The target is a DUF4262 domain-containing protein from Phyllobacteriaceae, and the sequence shown may be only one domain of it.

Target sequence: MTAPGRMREVAQNIDAFGQHLFQIFGQGTAPGFTYTIGNADRGLPELLLIGDFPSRIAAGLLNELGAKMREDGKPLATGLIDIGWSIPVKIRRTGPLARTRYTIQVNRYLGHDCYSVLQVMVCDENGRYPGDPGCDHRYDVDRP

Starting nanobody, numbered sequentially along the chain: EVQLVESGGGLVQAGGSLRLSCVASGITLSSGALAWYRQPPGNERDWVATIVGSWKRYADSVKGRFTVSRDNAKNTLYLQMNSLEPEDTATYYCWDYTPKIWGQGTLVTVSS

This is the structural model for those sequences.
């Protein structure tokens, strides 16, 4: 898909689904990540999930969280939230590195970087989230 | 193998109703972001309706006439179409955002 065709797909998905998802697959020791485009058009944060999750899990999680946020008309609360899935997620406010290292296509879509990003974090098998002492290294992803 | 199979299309008079079904196999629809599109003869596919969890959205041309729904026990997506107009004539497709697959389509013809 050429760059103009990709932006058309992005716009079509935002129109139909309220957001578009970009998934970046991991390379070597750098894990993959998935993020949203389109929520900033509504004055809402974009969502970022870092980790090598199956595409349907990452997409399902971010699509449902995005839909909830748009239905409520406000950002997701930071901290633990239970959206009816088997494990709760933890929402974290990010700094500027989220926009410079991860959500690059949002910058291209908007033509600027004046938006916020919330990180969606998943716990390890012992309920520890990225940054918690003892979090399994496979789950202890970057926190931009 | 993941498949989406639409059914329920046919010939109907203007003002009539139809319910389209999209049955999924190889994938569970309950976690999906799902949509209906339609392709009028000689035209591009147009978005019709979307369902994500409990959130629903409709194209302006179908608001108040069409309803999207999902039956998770039957792994089936529905489109209830009421007050049909000749302009609704199209092949209707279901779409699952992940893994980005289309069904084969079902033809709806609305006669005046």
């Amino acid at each position: 898909m050429t760059a103009p065709g990709r932006m058309r797909e992005v716009a079509q998905n935002i129109d139909a689904f309220g957001q578009h998802l970009f998934q970046i697959f991991g390379q070597g020791t750098a894990p993959g990540f998935t993020y949203t485009i389109g929520n900033a058009d509504r004055g809402l944060p974009e969502l970022l999930l870092i980790g090598d999750f199956p595409s349907r899990i990452a997409a399902g999680l971010l699509n449902e969280l995005g839909a909830k946020m748009r239905e409520d008309g406000k950002p997701l609360a930071t901290g633990l939230i239970d959206i009816g899935w088997s494990i709760p997620v933890k929402i974290r406010r990010t700094g500027p590195l989220a926009r410079t290292r991860y959500t690059i296509q949002v910058n291209r879509y908007l033509g600027h970087d004046c938006y916020s990003v919330l990180q969606v974090m998943v716990c390890d098998e012992n309920g520890r989230y990225p940054g918690d002492p003892g979090c399994d290294h496979r789950y202890d992803v970057d926190r931009p | 193998e993941v498949q989406l199979v639409e059914s329920g299309g046919g010939l109907v008079q203007a003002g009539g109703s139809l319910r389209l079904s999209c049955v999924a196999s190889g994938i569970t629809l309950s976690s999906g972001a799902l949509a209906w599109y339609r392709q009028p003869p000689g035209n591009e596919r147009d978005w019709v309706a979307t369902i994500v969890g409990s959130w629903k959205r409709y194209a302006d041309s179908v608001k108040g006439r069409f309803t999207v729904s999902r039956d998770n026990a039957k792994n089936t997506l529905y489109l209830q179409m009421n007050s049909l107009e000749p302009e609704d004539t199209a092949t209707y497709y279901c779409w699952d955002y992940t893994p980005k697959i289309w069904g084969q389509g079902t033809l709806v013809t609305v006669s005046s």

Every structure and every effect on binding described here comes from computation; none has been measured in a laboratory.

## Trial 1: S31E

The first mutation, S31E, replaces a small polar serine in the nanobody's CDR1 with a longer, negatively charged glutamate. It is expected to hurt binding, so the baseline remains the starting design. S31 sits at the edge of the interface, making only slight contact with the target's R56 and G60. The model gives no reliable placement for E31. An acid near R56 might look attractive on charge alone, so the contacts do not explain this result.

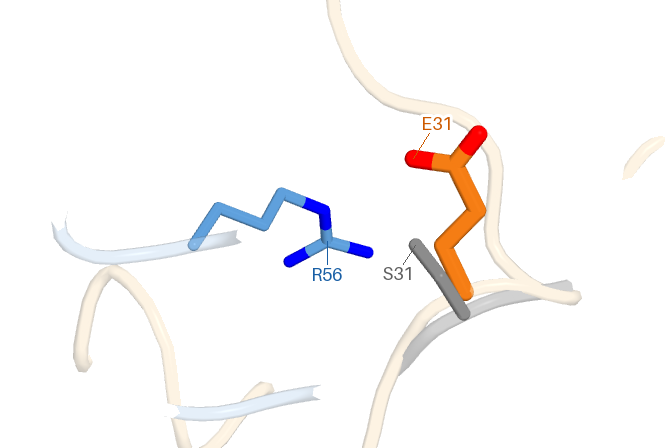
S31E near target residue R56, with the old side chain in gray, the new one in orange and the target in blue, the variant being laid onto the earlier design's pose. The close-ups each come from a single predicted structure, whose polar contacts are dashed; the description keeps to bonds found in a majority of the models.

## Trial 2: L34Y/T50S/R57Q

This trial combines L34Y in CDR1 with T50S and R57Q in CDR2. The set is disfavored by the calculation, and the baseline stays put. In the baseline, L34 only grazes the target's F17. T50 does more: its side chain hydrogen-bonds to the backbone of A16 and packs against A16 and F17. R57 forms a salt bridge with D15 and hydrogen-bonds to that residue's backbone, although the target's R42, also positive, lies close by. None of the three replacements is placed with confidence. One plausible factor is that Q57 is neutral and cannot keep the salt bridge with D15, but the three mutations came together and the loss cannot be assigned to any one of them.

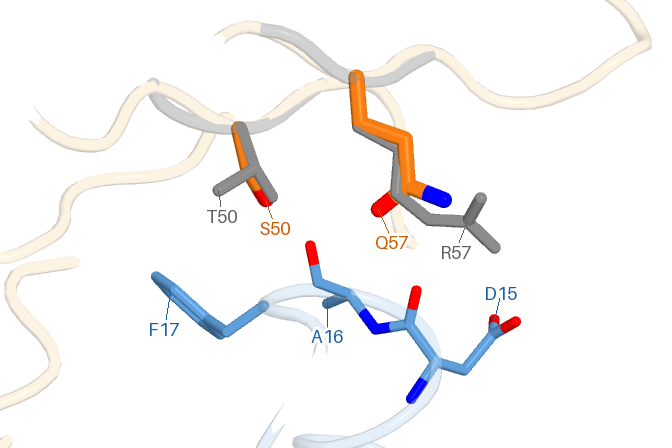
R57Q and T50S near target residues D15, A16 and F17, with the variant laid onto the earlier design's pose.

## Trial 3: I27F

Here I27F exchanges one hydrophobic CDR1 side chain for a larger, aromatic one. Predicted affinity falls, and the mutation is not kept. I27 packs against the target's R56 in the baseline, whereas the position of F27 is uncertain in the model. Perhaps the bulkier ring is harder to accommodate beside R56, though without a dependable pose this is only an inference.

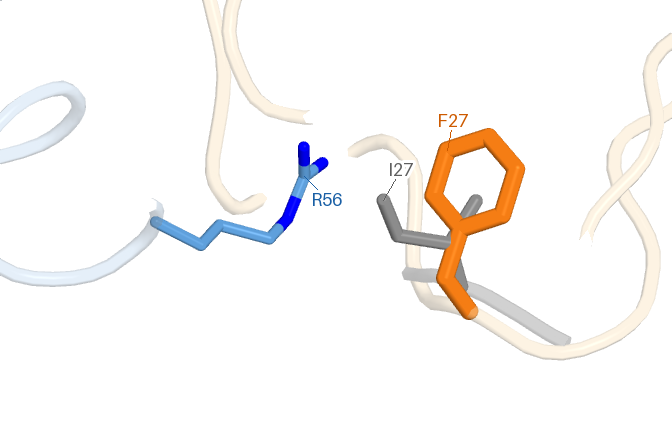
I27F near target residue R56, with the variant laid onto the earlier design's pose.

## Trial 4: Y97P

Y97P acts in CDR3, replacing a large aromatic residue with a compact proline. The calculation disfavors it, and Y97 stays in the baseline. The tyrosine packs against N13, F17 and L21 of the target, and its side chain hydrogen-bonds to the backbone of L21. P97 has no trustworthy placement there. The likely cost is the loss of a broad aromatic surface next to F17 and L21.

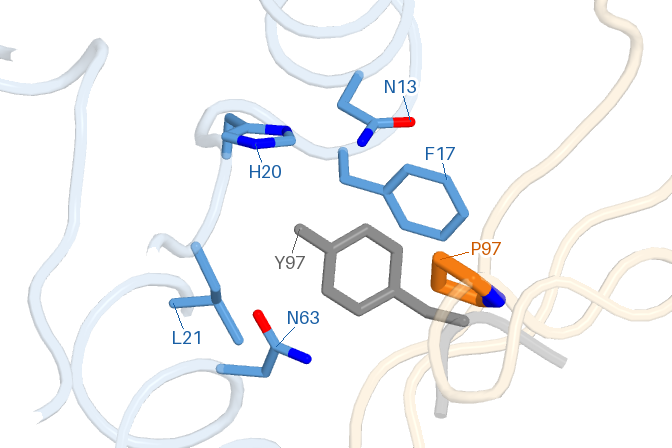
Y97P near target residues N13, F17, H20, L21 and N63.

## Trial 5: V52T

V52T puts a hydroxyl-bearing threonine where CDR2 had a purely hydrophobic valine of similar size. Predicted affinity rises, and T52 is carried forward into a new baseline. Both side chains pack against the target's N63 and A67, so the direct contacts are essentially unchanged. Elsewhere, W55 gains packing on R70 but loses it on A67, while T98 loses its packing on S55 and its backbone hydrogen bond to R56. The contact list therefore does not account for the gain; threonine's polarity may simply suit a neighborhood that includes N63.

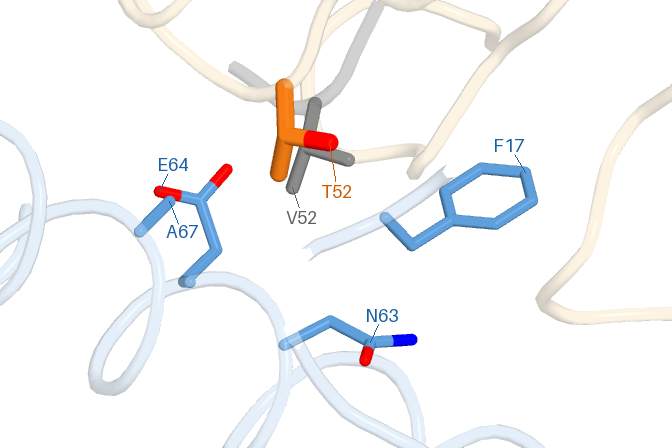
V52T near target residues F17, N63, E64 and A67.

## Trial 6: S31G

S31G returns to the CDR1 edge position, this time removing the side chain altogether. The calculation sees essentially no change, and the baseline keeps S31. In the current baseline the serine just reaches the target's E64; the glycine lies lightly against G60 and E64. With so little contact before or after, a neutral result is reasonable: the serine side chain appears to contribute little here.

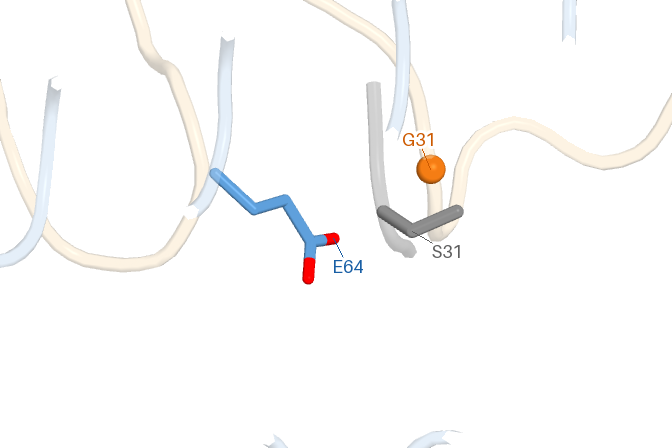
S31G near target residue E64.

## Trial 7: S31V/S54G/Y97R

Three mutations arrive together: S31V in CDR1, S54G in CDR2 and Y97R in CDR3. The combination is expected to hurt badly, and none of it is retained. Before the change, S31 has only slight contact with E64, S54 hydrogen-bonds to E71, and Y97 packs against N13, F17, L21 and N63 while its side chain hydrogen-bonds to the backbone of L21. Afterward, all three new residues lack a confident position. Placing a positive charge beside F17 and L21 is a likely problem, but this trial alone cannot separate Y97R from its companions.

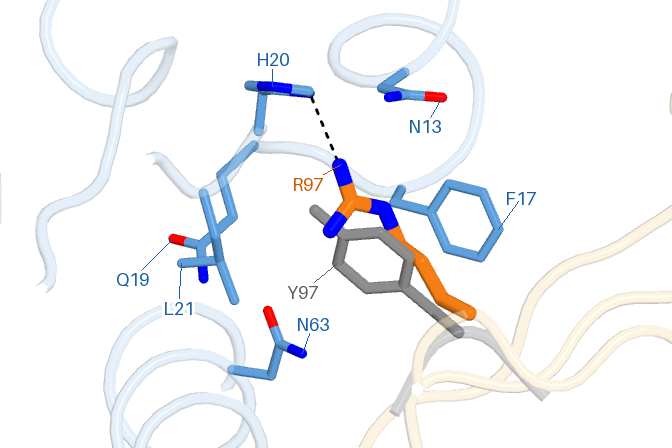
Y97R near target residues N13, F17, Q19, H20, L21 and N63.

## Trial 8: T98D

T98D gives CDR3 a negatively charged aspartate in place of a neutral threonine. The mutation is favored by the calculation, and D98 joins the baseline. T98 packs against the target's R56 and A59. D98 keeps that packing and adds S55, with its side chain hydrogen-bonding both to S55 and to the backbone of R56; the binder's own backbone at this position also hydrogen-bonds to R56. Farther away, W55 regains packing on A67. The simplest inference is that a negative charge suits a site next to the positively charged R56.

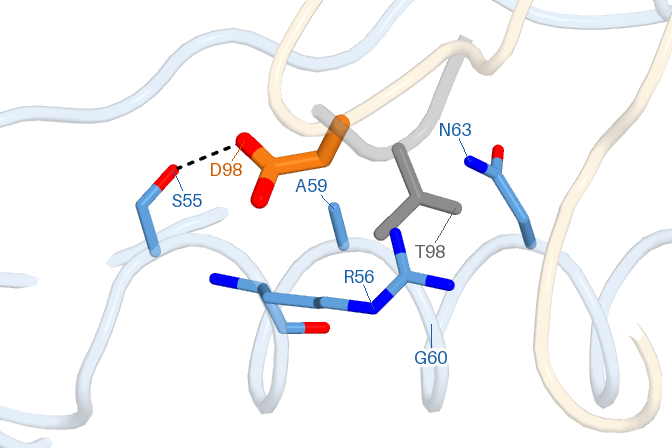
T98D near target residues S55, R56, A59, G60 and N63.

## Trial 9: Y97R

Y97R is now tested on its own, in a baseline carrying T52 and D98. Predicted affinity falls sharply, and Y97 remains. The tyrosine's packing on N13, F17 and L21, along with its side-chain hydrogen bond to the backbone of L21, gives way to an arginine that the model cannot place with confidence. As a single mutation, this shows that arginine at position 97 is enough to produce a large predicted loss. A charged side chain is probably a poor replacement for an aromatic ring against F17 and L21.

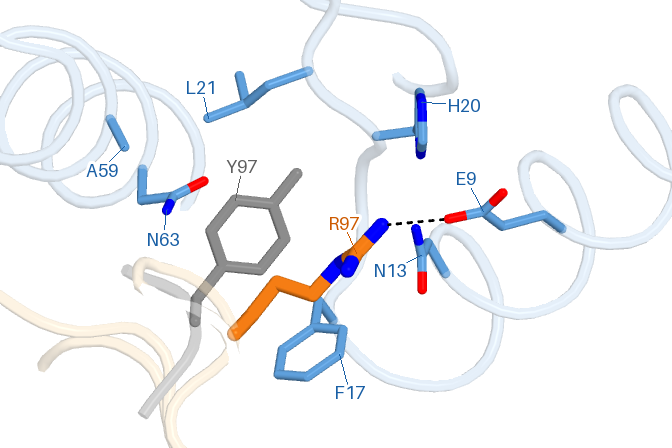
Y97R near target residues E9, N13, F17, H20, L21, A59 and N63.

## Trial 10: S31G/Y97K/D98N

This set joins S31G in CDR1 to Y97K and D98N in CDR3. It is strongly disfavored by the calculation, leaving the baseline as it was. In this baseline S31 packs on the target's W85, Y97 holds its usual place against N13, F17 and L21, and D98 engages S55, R56 and A59. No replacement has a well-defined pose. Lysine brings a positive charge to the largely nonpolar surroundings of Y97, while asparagine removes the negative charge near R56. Either could contribute, and the trial does not say how much.

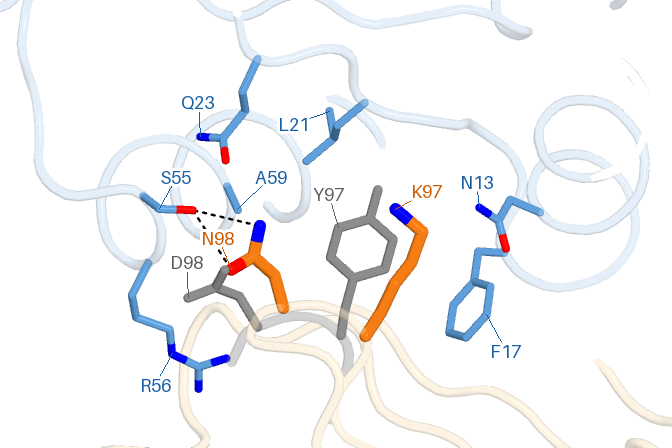
D98N and Y97K near target residues N13, F17, L21, Q23, S55, R56 and A59.

## Trial 11: W55Y

W55Y trades one aromatic CDR2 residue for a smaller one that carries a hydroxyl. It is expected to help, and Y55 enters the baseline. W55 packs against the target's F17, A67 and E71; Y55 keeps A67 and E71 and takes up K68 in place of F17. Nearby, R57 gains a side-chain hydrogen bond to the backbone of A16 but no longer shows its salt bridge with D15. Tyrosine's more polar character may fit better beside the charged K68 and E71, though the mixed changes leave this tentative.

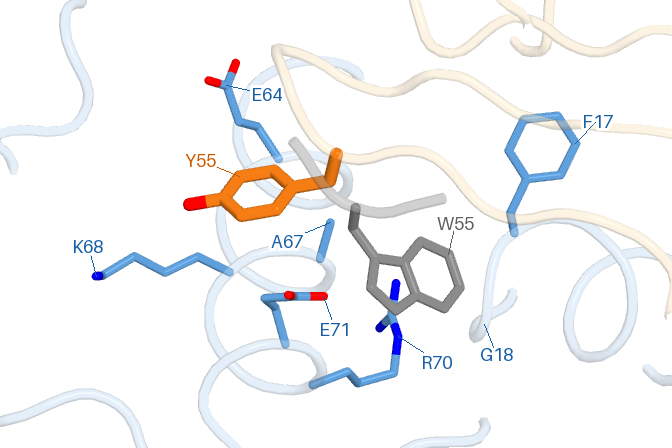
W55Y near target residues F17, G18, E64, A67, K68, R70 and E71.

## Trial 12: S31D

S31D tries a shorter acid than glutamate at the CDR1 edge. Predicted affinity falls, so S31 stays. The serine makes slight contact with R56 and G60, whereas D31 forms a salt bridge with R56. The contacts alone would suggest a gain, so they do not explain the loss. One possibility is repulsion from the target's negatively charged E64, which lies near this position in some of the models.

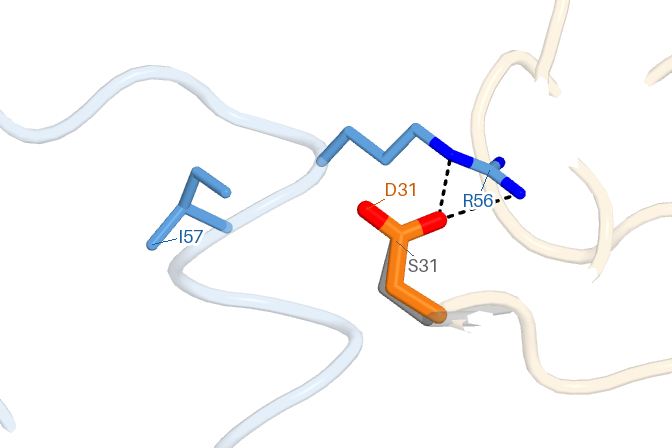
S31D near target residues R56 and I57.

## Trial 13: Y97R

Y97R appears once more, now in the baseline that contains Y55. The predicted loss is again large, and the mutation is set aside. Y97 has the same partners as before, N13, F17 and L21, including the side-chain hydrogen bond to the backbone of L21, and R97 again has no dependable position. The change at position 55 does not make arginine acceptable here, which is consistent with a site that disfavors positive charge.

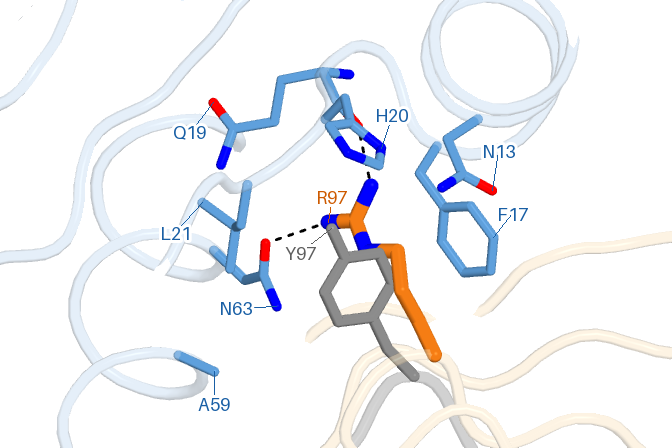
Y97R near target residues N13, F17, Q19, H20, L21, A59 and N63.

## Trial 14: T28Q/S31G/D98E

T28Q and S31G in CDR1 are combined with D98E in CDR3. Together they are favored by the calculation, and all three pass into the new baseline. Q28 preserves the backbone hydrogen bond to R56 that T28 made. G31 lies lightly against G60 and W85, where S31 had touched R56 and G60. E98 keeps the side-chain hydrogen bond to S55, the backbone hydrogen bond to R56 and the packing on both, and adds packing on A59. Glutamate's extra length may help it reach A59 while retaining the negative charge, but the gain belongs to the set and cannot be divided among its members.

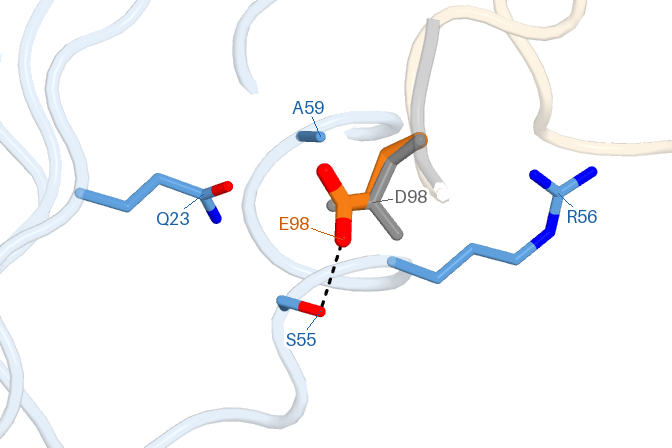
D98E near target residues Q23, S55, R56 and A59.

## Trial 15: Y97F

Y97F keeps the aromatic ring in CDR3 and removes only its hydroxyl. Predicted affinity is practically unchanged, and the baseline retains Y97. F97 still packs on N13, F17 and L21 and adds A59 and N63, but it lacks the side-chain hydrogen bond to the backbone of L21. K100 also gains a salt bridge with the target's E9. The added contacts may offset the missing hydrogen bond, which suggests that the ring matters more than the hydroxyl.

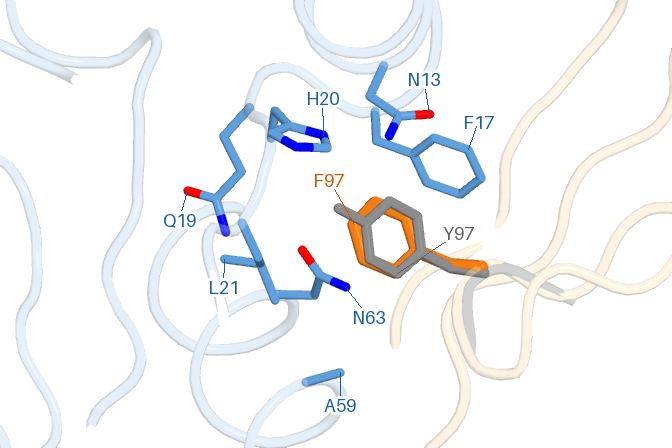
Y97F near target residues N13, F17, Q19, H20, L21, A59 and N63.

## The overall best design

The best design overall is the baseline set in trial 14. It differs from the start by T28Q, S31G, V52T, W55Y and T98E, and its predicted affinity is far higher.

Final nanobody: EVQLVESGGGLVQAGGSLRLSCVASGIQLSGGALAWYRQPPGNERDWVATITGSYKRYADSVKGRFTVSRDNAKNTLYLQMNSLEPEDTATYYCWDYEPKIWGQGTLVTVSS

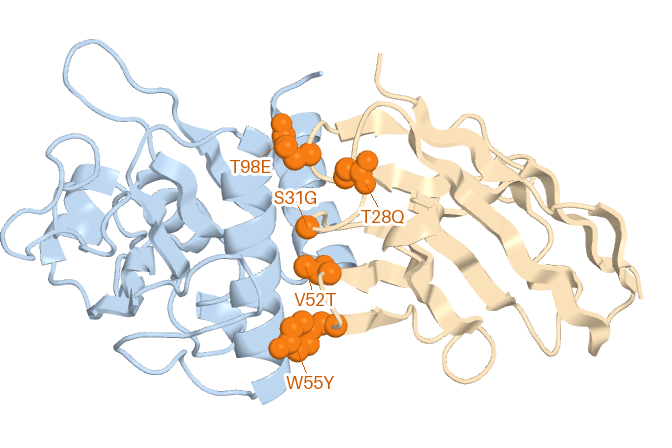
The whole final complex, with the target in pale blue, the binder in pale orange and the side chains that differ from the start as orange spheres.

## What this target wants from a binder

The predictions favor an aromatic residue at binder position 97, set against the target's N13, F17 and L21. Tyrosine and phenylalanine score alike there, proline is worse, and arginine is much worse whenever it is tried. Lysine appeared only in a poor combination, so its own effect is unproven.

Around R56, the predictions favor an acid at position 98. Aspartate helped alone, and glutamate was part of a favorable set. Negative charge is not welcome everywhere nearby, however: at position 31 both acids are disfavored, while glycine is neutral alone. At position 27, isoleucine is preferred to phenylalanine.

Along the helix containing N63, A67, K68 and E71, threonine at position 52 and tyrosine at position 55 are favored over the original valine and tryptophan. T50 and R57 hydrogen-bond through their side chains to the target backbone at A16 and D15–A16. They look worth keeping, but they were changed only together, so their separate value remains open. W95 on F17 and the D96 salt bridge with R56 complete the modelled interface, though neither was tested by mutation.